The target is the cell fate regulator YlbF (YheA/YmcA/DUF963 family) from Eubacterium pyruvativorans.

Target sequence: MNVYEEAHNLKRAIEESEEYRQFHEMQKVIDQDPGTAKMVQEFQQLQMKMQAKQMMGEGPDQEMMQQLQQLSAVLMTNPQTTQYLQNAMRFTLMMSDVVKIIGETVDIGNLMKI

Starting nanobody, numbered sequentially along the chain: QVQLVESGGGLAKPGGSLRLSCVATGTNLMFINMGWYRQAPGKDRELVAEIKIDRRTDYADSVKGRFTISRDDAKNAVYLQMSDLKSEDTAVYYCNIEEFFIFNIGGSGYDYWGQGTRVTVSS

The two are predicted to dock like this:
Amino acid sequence: MNVYEEAHNLKRAIEESEEYRQFHEMQKVIDQDPGTAKMVQEFQQLQMKMQAKQMMGEGPDQEMMQQLQQLSAVLMTNPQTTQYLQNAMRFTLMMSDVVKIIGETVDIGNLMKI
Amino acid sequence: QVQLVESGGGLAKPGGSLRLSCVATGTNLMFINMGWYRQAPGKDRELVAEIKIDRRTDYADSVKGRFTISRDDAKNAVYLQMSDLKSEDTAVYYCNIEEFFIFNIGGSGYDYWGQGTRVTVSS
């Protein structure tokens, strides 16, 4: 049993999952409408900014939280963007579980000290 | 400003039931996982039950089959139905909400905690 062979098997399993397929299929649909794609990109950018602040130990930014809420409400009026966000949620949850399993390896904490 | 308000604790006899409630107020949290933790005197806080945004649940082995977690997303509320209570369930119970950022695999969002509600199980 080879670590690299199992890593490729895991990659294949992820790519064959319904979560992966459904997310990427809806990504293609979203990308066909530039206005919608821009709003989704803005939502992604706001989340990345909030995550960066959280990683730096800063408290929640109330203005950014309000902006995310407002943009989310607009996105949720469109059935396609609603489905896209739900698919993205399911894929993110699956991948977070995979990362957690890998992270239970005894020495991984030492290797991530950068 | 997010505030978590727990309620429903109190005194129960062995074999009894209690229902804990927790309501989040102060801001809209869009993607959240919710949970209940407990801390008995002299012990570390431990997970009791968690319910994720996709409704998957996880329970401590000591409470499986006796406790049920549920959520109401319209109210940003989480509940813990406690049945067949035992003296070992005596603790302060804390509500927890964890933000979940979609598009950020493996990352944690902000954590929010309530002040706690006491549960005492005694004869």

All structures and effects described here were predicted by a model, and none was checked by experiment.

S108->G, in CDR3, left predicted affinity about level with the starting design, which served as the reference. Serine had only grazed target Q51 and Q54, and glycine grazed Q54, so the side chain probably contributed little. Hydrogen bonds from binder G106 to target S96 and from binder Y110 to the target E58 and G59 backbone disappeared at no evident cost. The reference was unchanged.

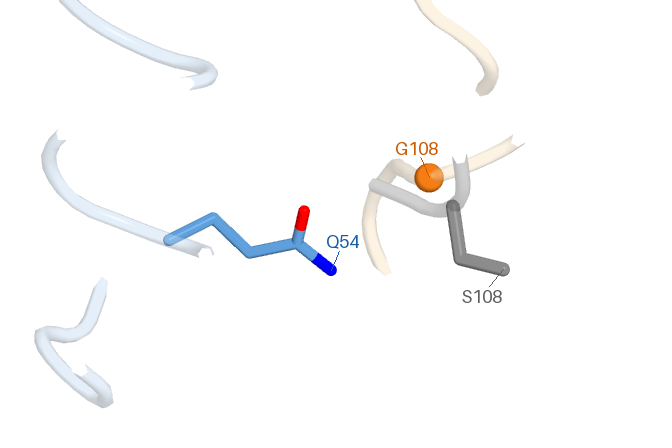
S108->G beside target Q54, with the old side chain gray, the new one orange and target residues blue. Here and below, any dashes link polar atoms that lie close in one sampled model; the text counts only contacts that most of the models share.

The CDR3 mutant F101->Y with S108->I was predicted to be harmless, and was not adopted. Tyrosine kept the phenylalanine's packing against target Q47 and Q51 but lost M50, and the backbone of binder I102 no longer bonded to target Q47. Isoleucine at 108 stayed as peripheral as serine.

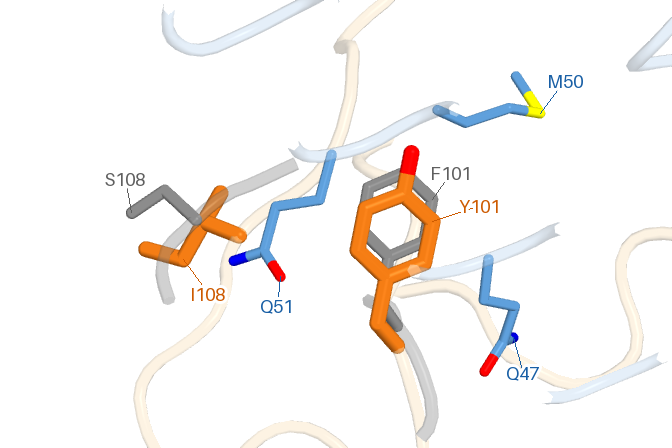
F101->Y and S108->I with target Q47, M50 and Q51.

With F31->M in CDR1 and I53->Y in CDR2, predicted affinity fell. In the reference, F31 lightly touched target F43 and I53 rested on target M89. The mutant could not be placed reliably on the target, so no contacts explained the loss, and neither substitution could be singled out. Both were dropped.

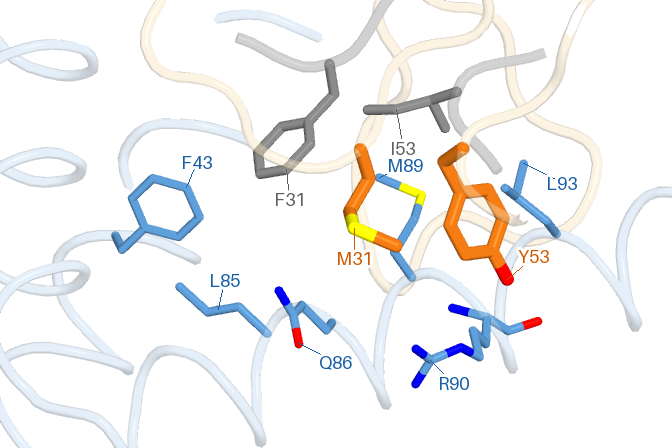
F31->M and I53->Y with target F43, L85, Q86, M89, R90 and L93.

Pairing I53->M with F100->Y, in CDR3, made no appreciable difference to predicted affinity. Methionine extended the contact at 53 from target M89 to L93, whereas tyrosine at 100 kept M89 but gave up T92 and L93. Gains and losses on this largely nonpolar helix face may have cancelled. The starting design remained the reference.

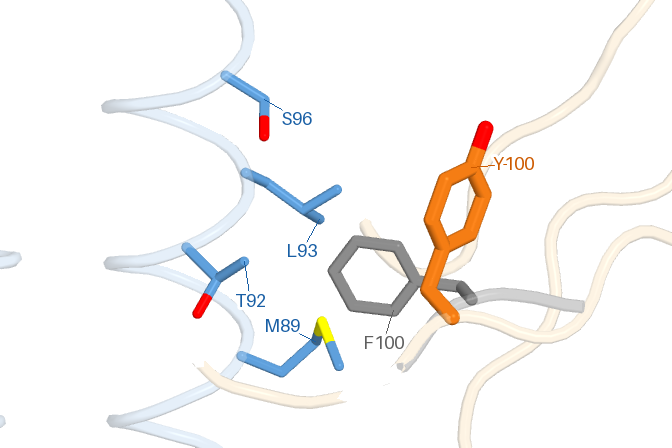
F100->Y with target M89, T92, L93 and S96.

Predicted affinity rose with the CDR2 substitutions K52->R and I53->V. Lysine had made no stable contact, but arginine lay against target L93 and formed a salt bridge with D97. Its long chain and broad charged tip plausibly suited a leucine with an acid nearby. Valine touched target L93 as well as M89, and binder F31 settled onto M89 too. This mutant became the reference.

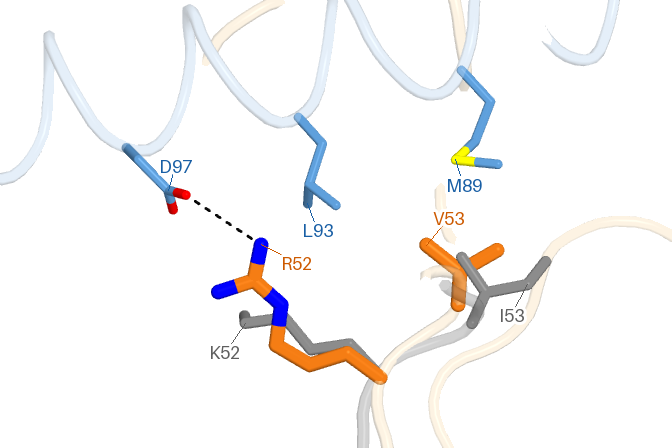
K52->R and I53->V with target M89, L93 and D97.

N28->I, in CDR1, was predicted to be helpful and was carried forward. Asparagine had only brushed target Q69 in the reference, while isoleucine hydrogen-bonded to it through the backbone. Binder T27 gained packing on target M65 and Q66, and binder L29 on target L68. The benefit therefore seemed to come from how the loop sat, more than from the new side chain's own contacts.

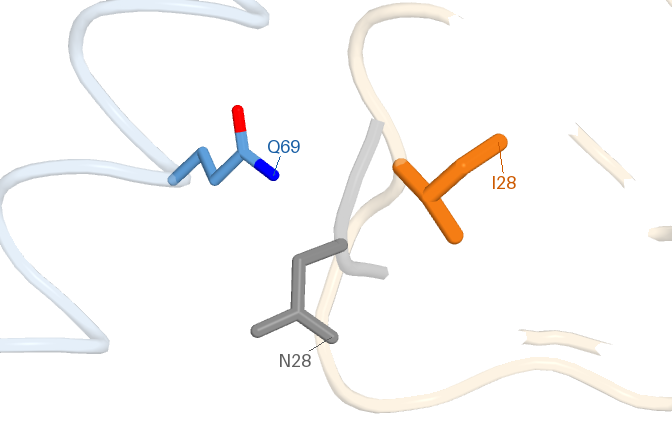
N28->I beside target Q69.

R52->T lowered predicted affinity and was discarded. Threonine, short and uncharged, lost both the packing on target L93 and the salt bridge with D97, and made no lasting contact in their place. This single substitution supported the idea that arginine had contributed to the earlier CDR2 gain.

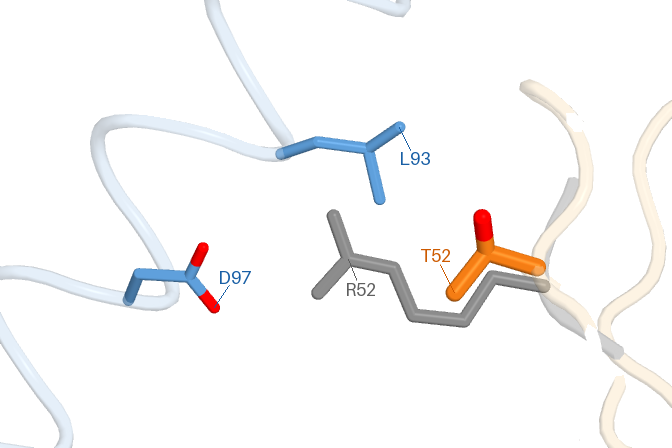
R52->T with target L93 and D97.

T27->S in CDR1 together with I105->M in CDR3 was predicted to be harmful. Threonine had packed against target M65, Q66 and Q69, whereas serine, a methyl group smaller, merely skimmed M65 and Q69. Methionine at 105 kept the isoleucine's contact with target M95 but lost V99. Either loss of packing could have been responsible, and the reference stood.

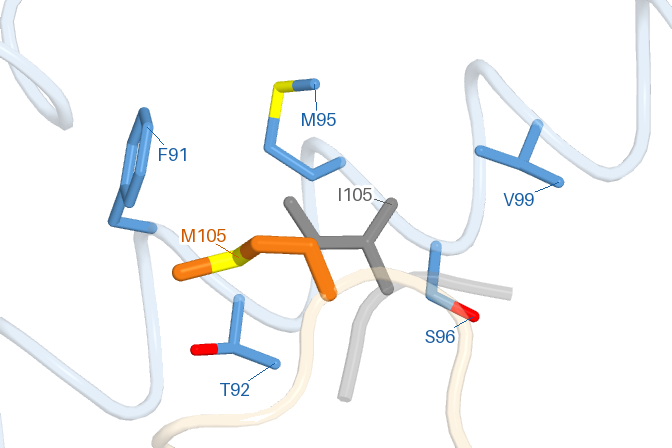
I105->M with target F91, T92, M95, S96 and V99.

For the CDR3 mutant F101->Q with Y110->F, predicted affinity fell sharply. Glutamine hydrogen-bonded to the backbone of target Q47 but lost the ring's contact with M50. Y110 had covered target M50, Q54 and the E58–P60 loop, bonding to the backbone of Q54, E58 and G59. Phenylalanine, lacking the hydroxyl, kept only the packing on M50 and Q54. The binder also shifted, and its T27 and I28 lost contacts with the target. The substitutions could not be judged separately, and neither was kept.

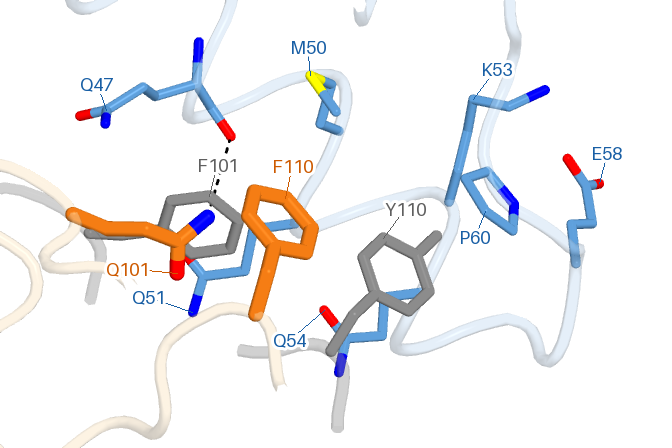
F101->Q and Y110->F with target Q47, M50, Q51, K53, Q54, E58 and P60.

F31->I on its own was predicted to be very harmful. The phenylalanine had come to rest on target L85 and M89, but isoleucine found no stable contact. Binder T27 and I28 lost interactions, and binder D54 came near the like charge of target D97. Hydrophobicity alone was apparently insufficient, and the ring's reach and shape probably helped to seat CDR1. F31 was retained.

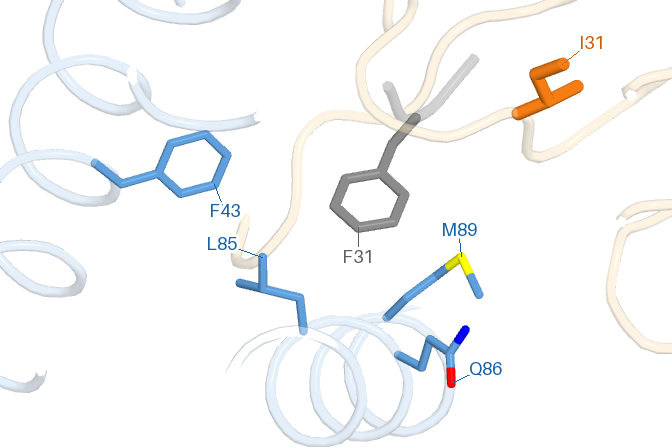
F31->I with target F43, L85, Q86 and M89.

Predicted affinity held steady with I28->K and S108->D, and the reference stayed. Lysine only grazed target Q69, without the backbone hydrogen bond, and binder L29 came off target L68, so these contacts looked dispensable here. Aspartate at 108 sat loosely by target Q51 and Q54, which suggested that this edge position tolerated even a charge.

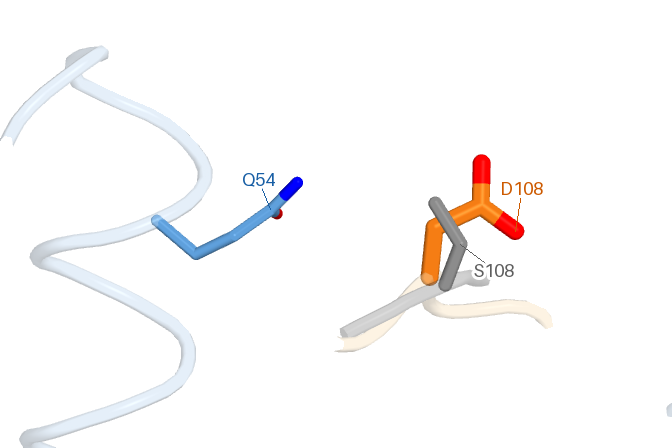
S108->D beside target Q54.

F100->G combined with I102->F, both in CDR3, brought a large fall in predicted affinity. Glycine gave up all of the phenylalanine's packing on target M89, T92 and L93. The new ring at 102 kept the isoleucine's contacts with target L85, A88 and M89 and added F43, Q47 and a backbone bond to T92, but several CDR1 contacts disappeared. Removing the ring at 100 was a plausible cause, although the larger residue at 102 may also have disturbed the fit. The mutant was rejected.

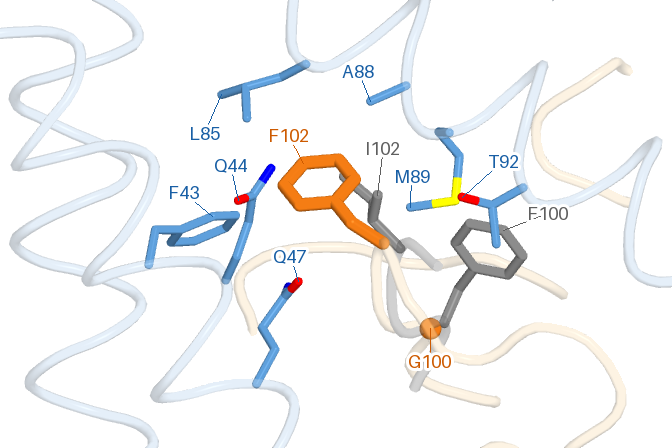
F100->G and I102->F with target F43, Q44, Q47, L85, A88, M89 and T92.

The mutant carrying I28->T and I102->Q lost predicted affinity and was set aside. Threonine traded the bond to target Q69 for bonds to S72 and the A73 backbone. Glutamine hydrogen-bonded to target Q44 and Y84 but left L85 and M89. The binder moved, pulling its T27 away from target M65 and Q66. The new polar contacts apparently did not repay the lost packing.

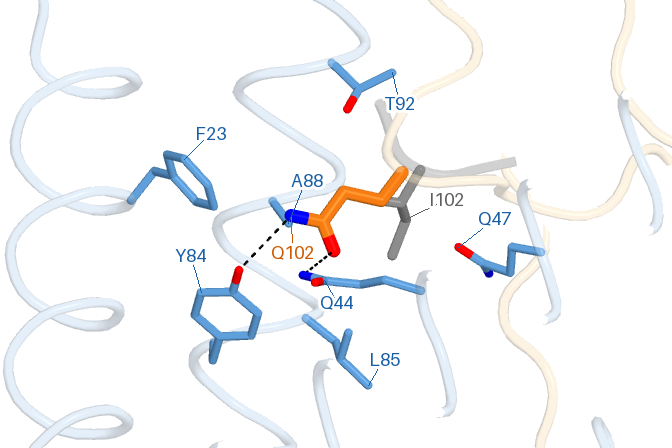
I102->Q with target F23, Q44, Q47, Y84, L85, A88 and T92.

G109->L with Y110->Q, in CDR3, was predicted to be strongly harmful. Where glycine had grazed target Q54, leucine bonded to it through the backbone and packed on M65. Glutamine, however, only brushed target P60 and M65, losing the tyrosine's packing and hydrogen bonds. Both mutants that replaced Y110 thus fared much worse, which hinted at its importance, though each carried a second substitution. The reference was kept.

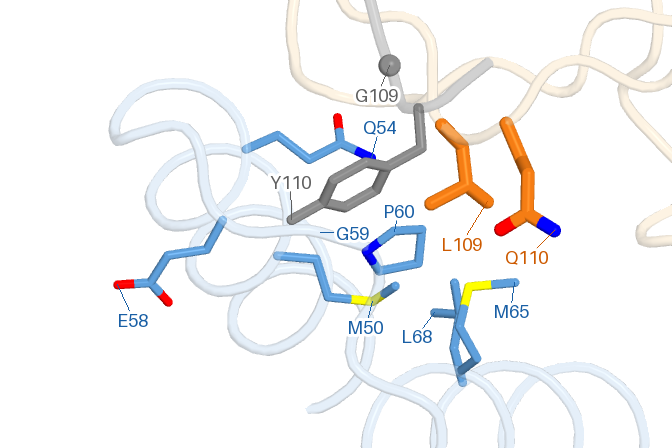
G109->L and Y110->Q with target M50, Q54, E58, G59, P60, M65 and L68.

Predicted affinity dropped steeply with the CDR1 pair I28->V and F31->L. Valine packed on target M65 and Q69 in place of the backbone bond to Q69. Leucine, like isoleucine before it, lost target L85 and M89, and binder T27 again left target M65 and Q66. The resemblance to F31->I made loss of the ring the likelier cause. Neither substitution was carried forward.

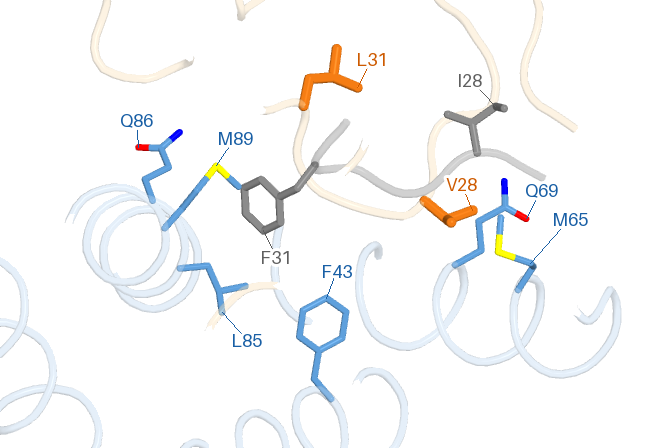
I28->V and F31->L with target F43, M65, Q69, L85, Q86 and M89.

F100->Y alongside F103->L, in CDR3, was predicted to do considerable harm and was not adopted. Tyrosine kept target M89 and L93 but lost T92. Leucine retained target F23 and the backbone bond to T92, but no longer reached Q44 or A88. Because F100->Y had been tolerated in another pairing, suspicion fell mainly on position 103, where leucine probably underfilled the space between the target's helices.

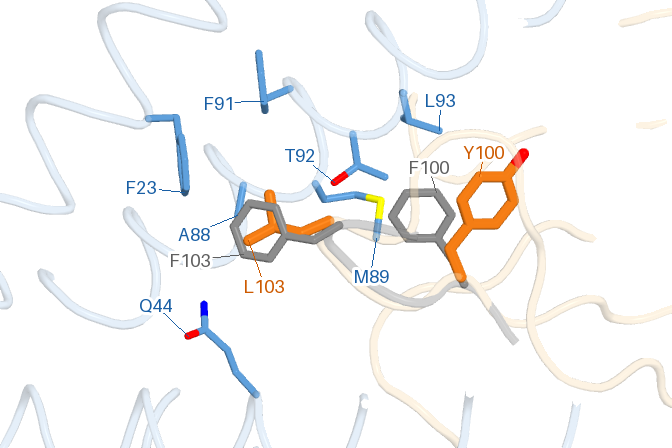
F100->Y and F103->L with target F23, Q44, A88, M89, F91, T92 and L93.

With L29->Y in CDR1 and N104->S in CDR3, predicted affinity rose. Leucine had touched only target L68, whereas tyrosine spanned F43, Q47, M65 and L68 and hydrogen-bonded to Q47. Serine preserved the asparagine's hydrogen bond to target Q51 with less packing, and binder R56 lost its salt bridge to target D97. The contacts pointed to the tyrosine, with its broad ring and polar tip, though it was never tried alone. This mutant became the reference.

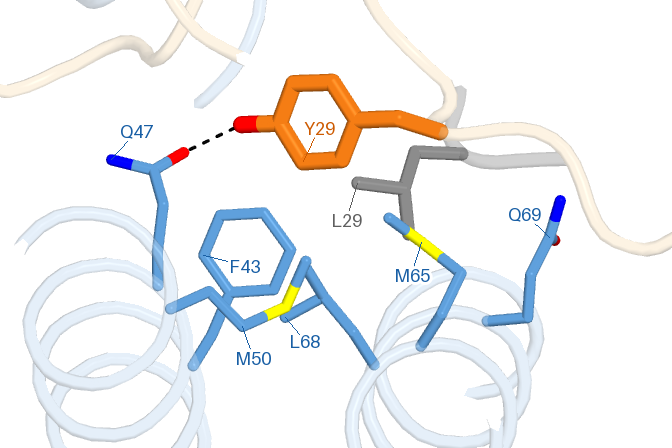
L29->Y with target F43, Q47, M50, M65, L68 and Q69.

That mutant was the best design overall, carrying N28->I, L29->Y, K52->R, I53->V and N104->S. Its interface was modelled with confidence, and its predicted affinity was far above that of the starting design.

Final sequence: QVQLVESGGGLAKPGGSLRLSCVATGTIYMFINMGWYRQAPGKDRELVAEIRVDRRTDYADSVKGRFTISRDDAKNAVYLQMSDLKSEDTAVYYCNIEEFFIFSIGGSGYDYWGQGTRVTVSS

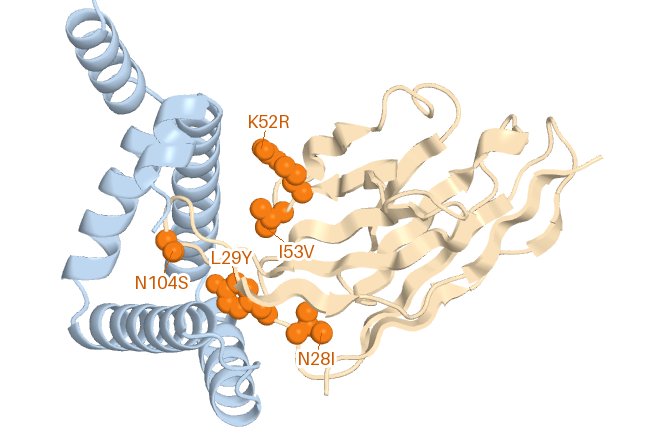
The whole final complex, with the target pale blue, the binder pale orange and side chains that differ from the start as orange spheres.

The predictions favored a binder that covered the target's nonpolar helix faces with large, well-fitting side chains. In CDR3, that meant aromatic rings at 100 over target M89, T92 and L93, at 101 by target Q47 and Q51, and at 103 among target F23, Q44 and A88. Isoleucines suited 102 and 105, and Y110 lay along the target's E58–P60 loop. In CDR1, they favored T27 on target M65 and Q66, I28, a tyrosine at 29 reaching target F43 and Q47, and F31 on target L85 and M89. In CDR2, they favored arginine at 52 against target D97, next to a modest hydrophobic residue at 53. Position 108 accepted varied chemistry.

The clearest substitutions to avoid, each tested alone, were an aliphatic replacement for F31 and a short, neutral one for R52. Paired mutants also argued against shrinking F100 or F103, replacing Y110, or exchanging nonpolar packing at 102 for hydrogen bonds.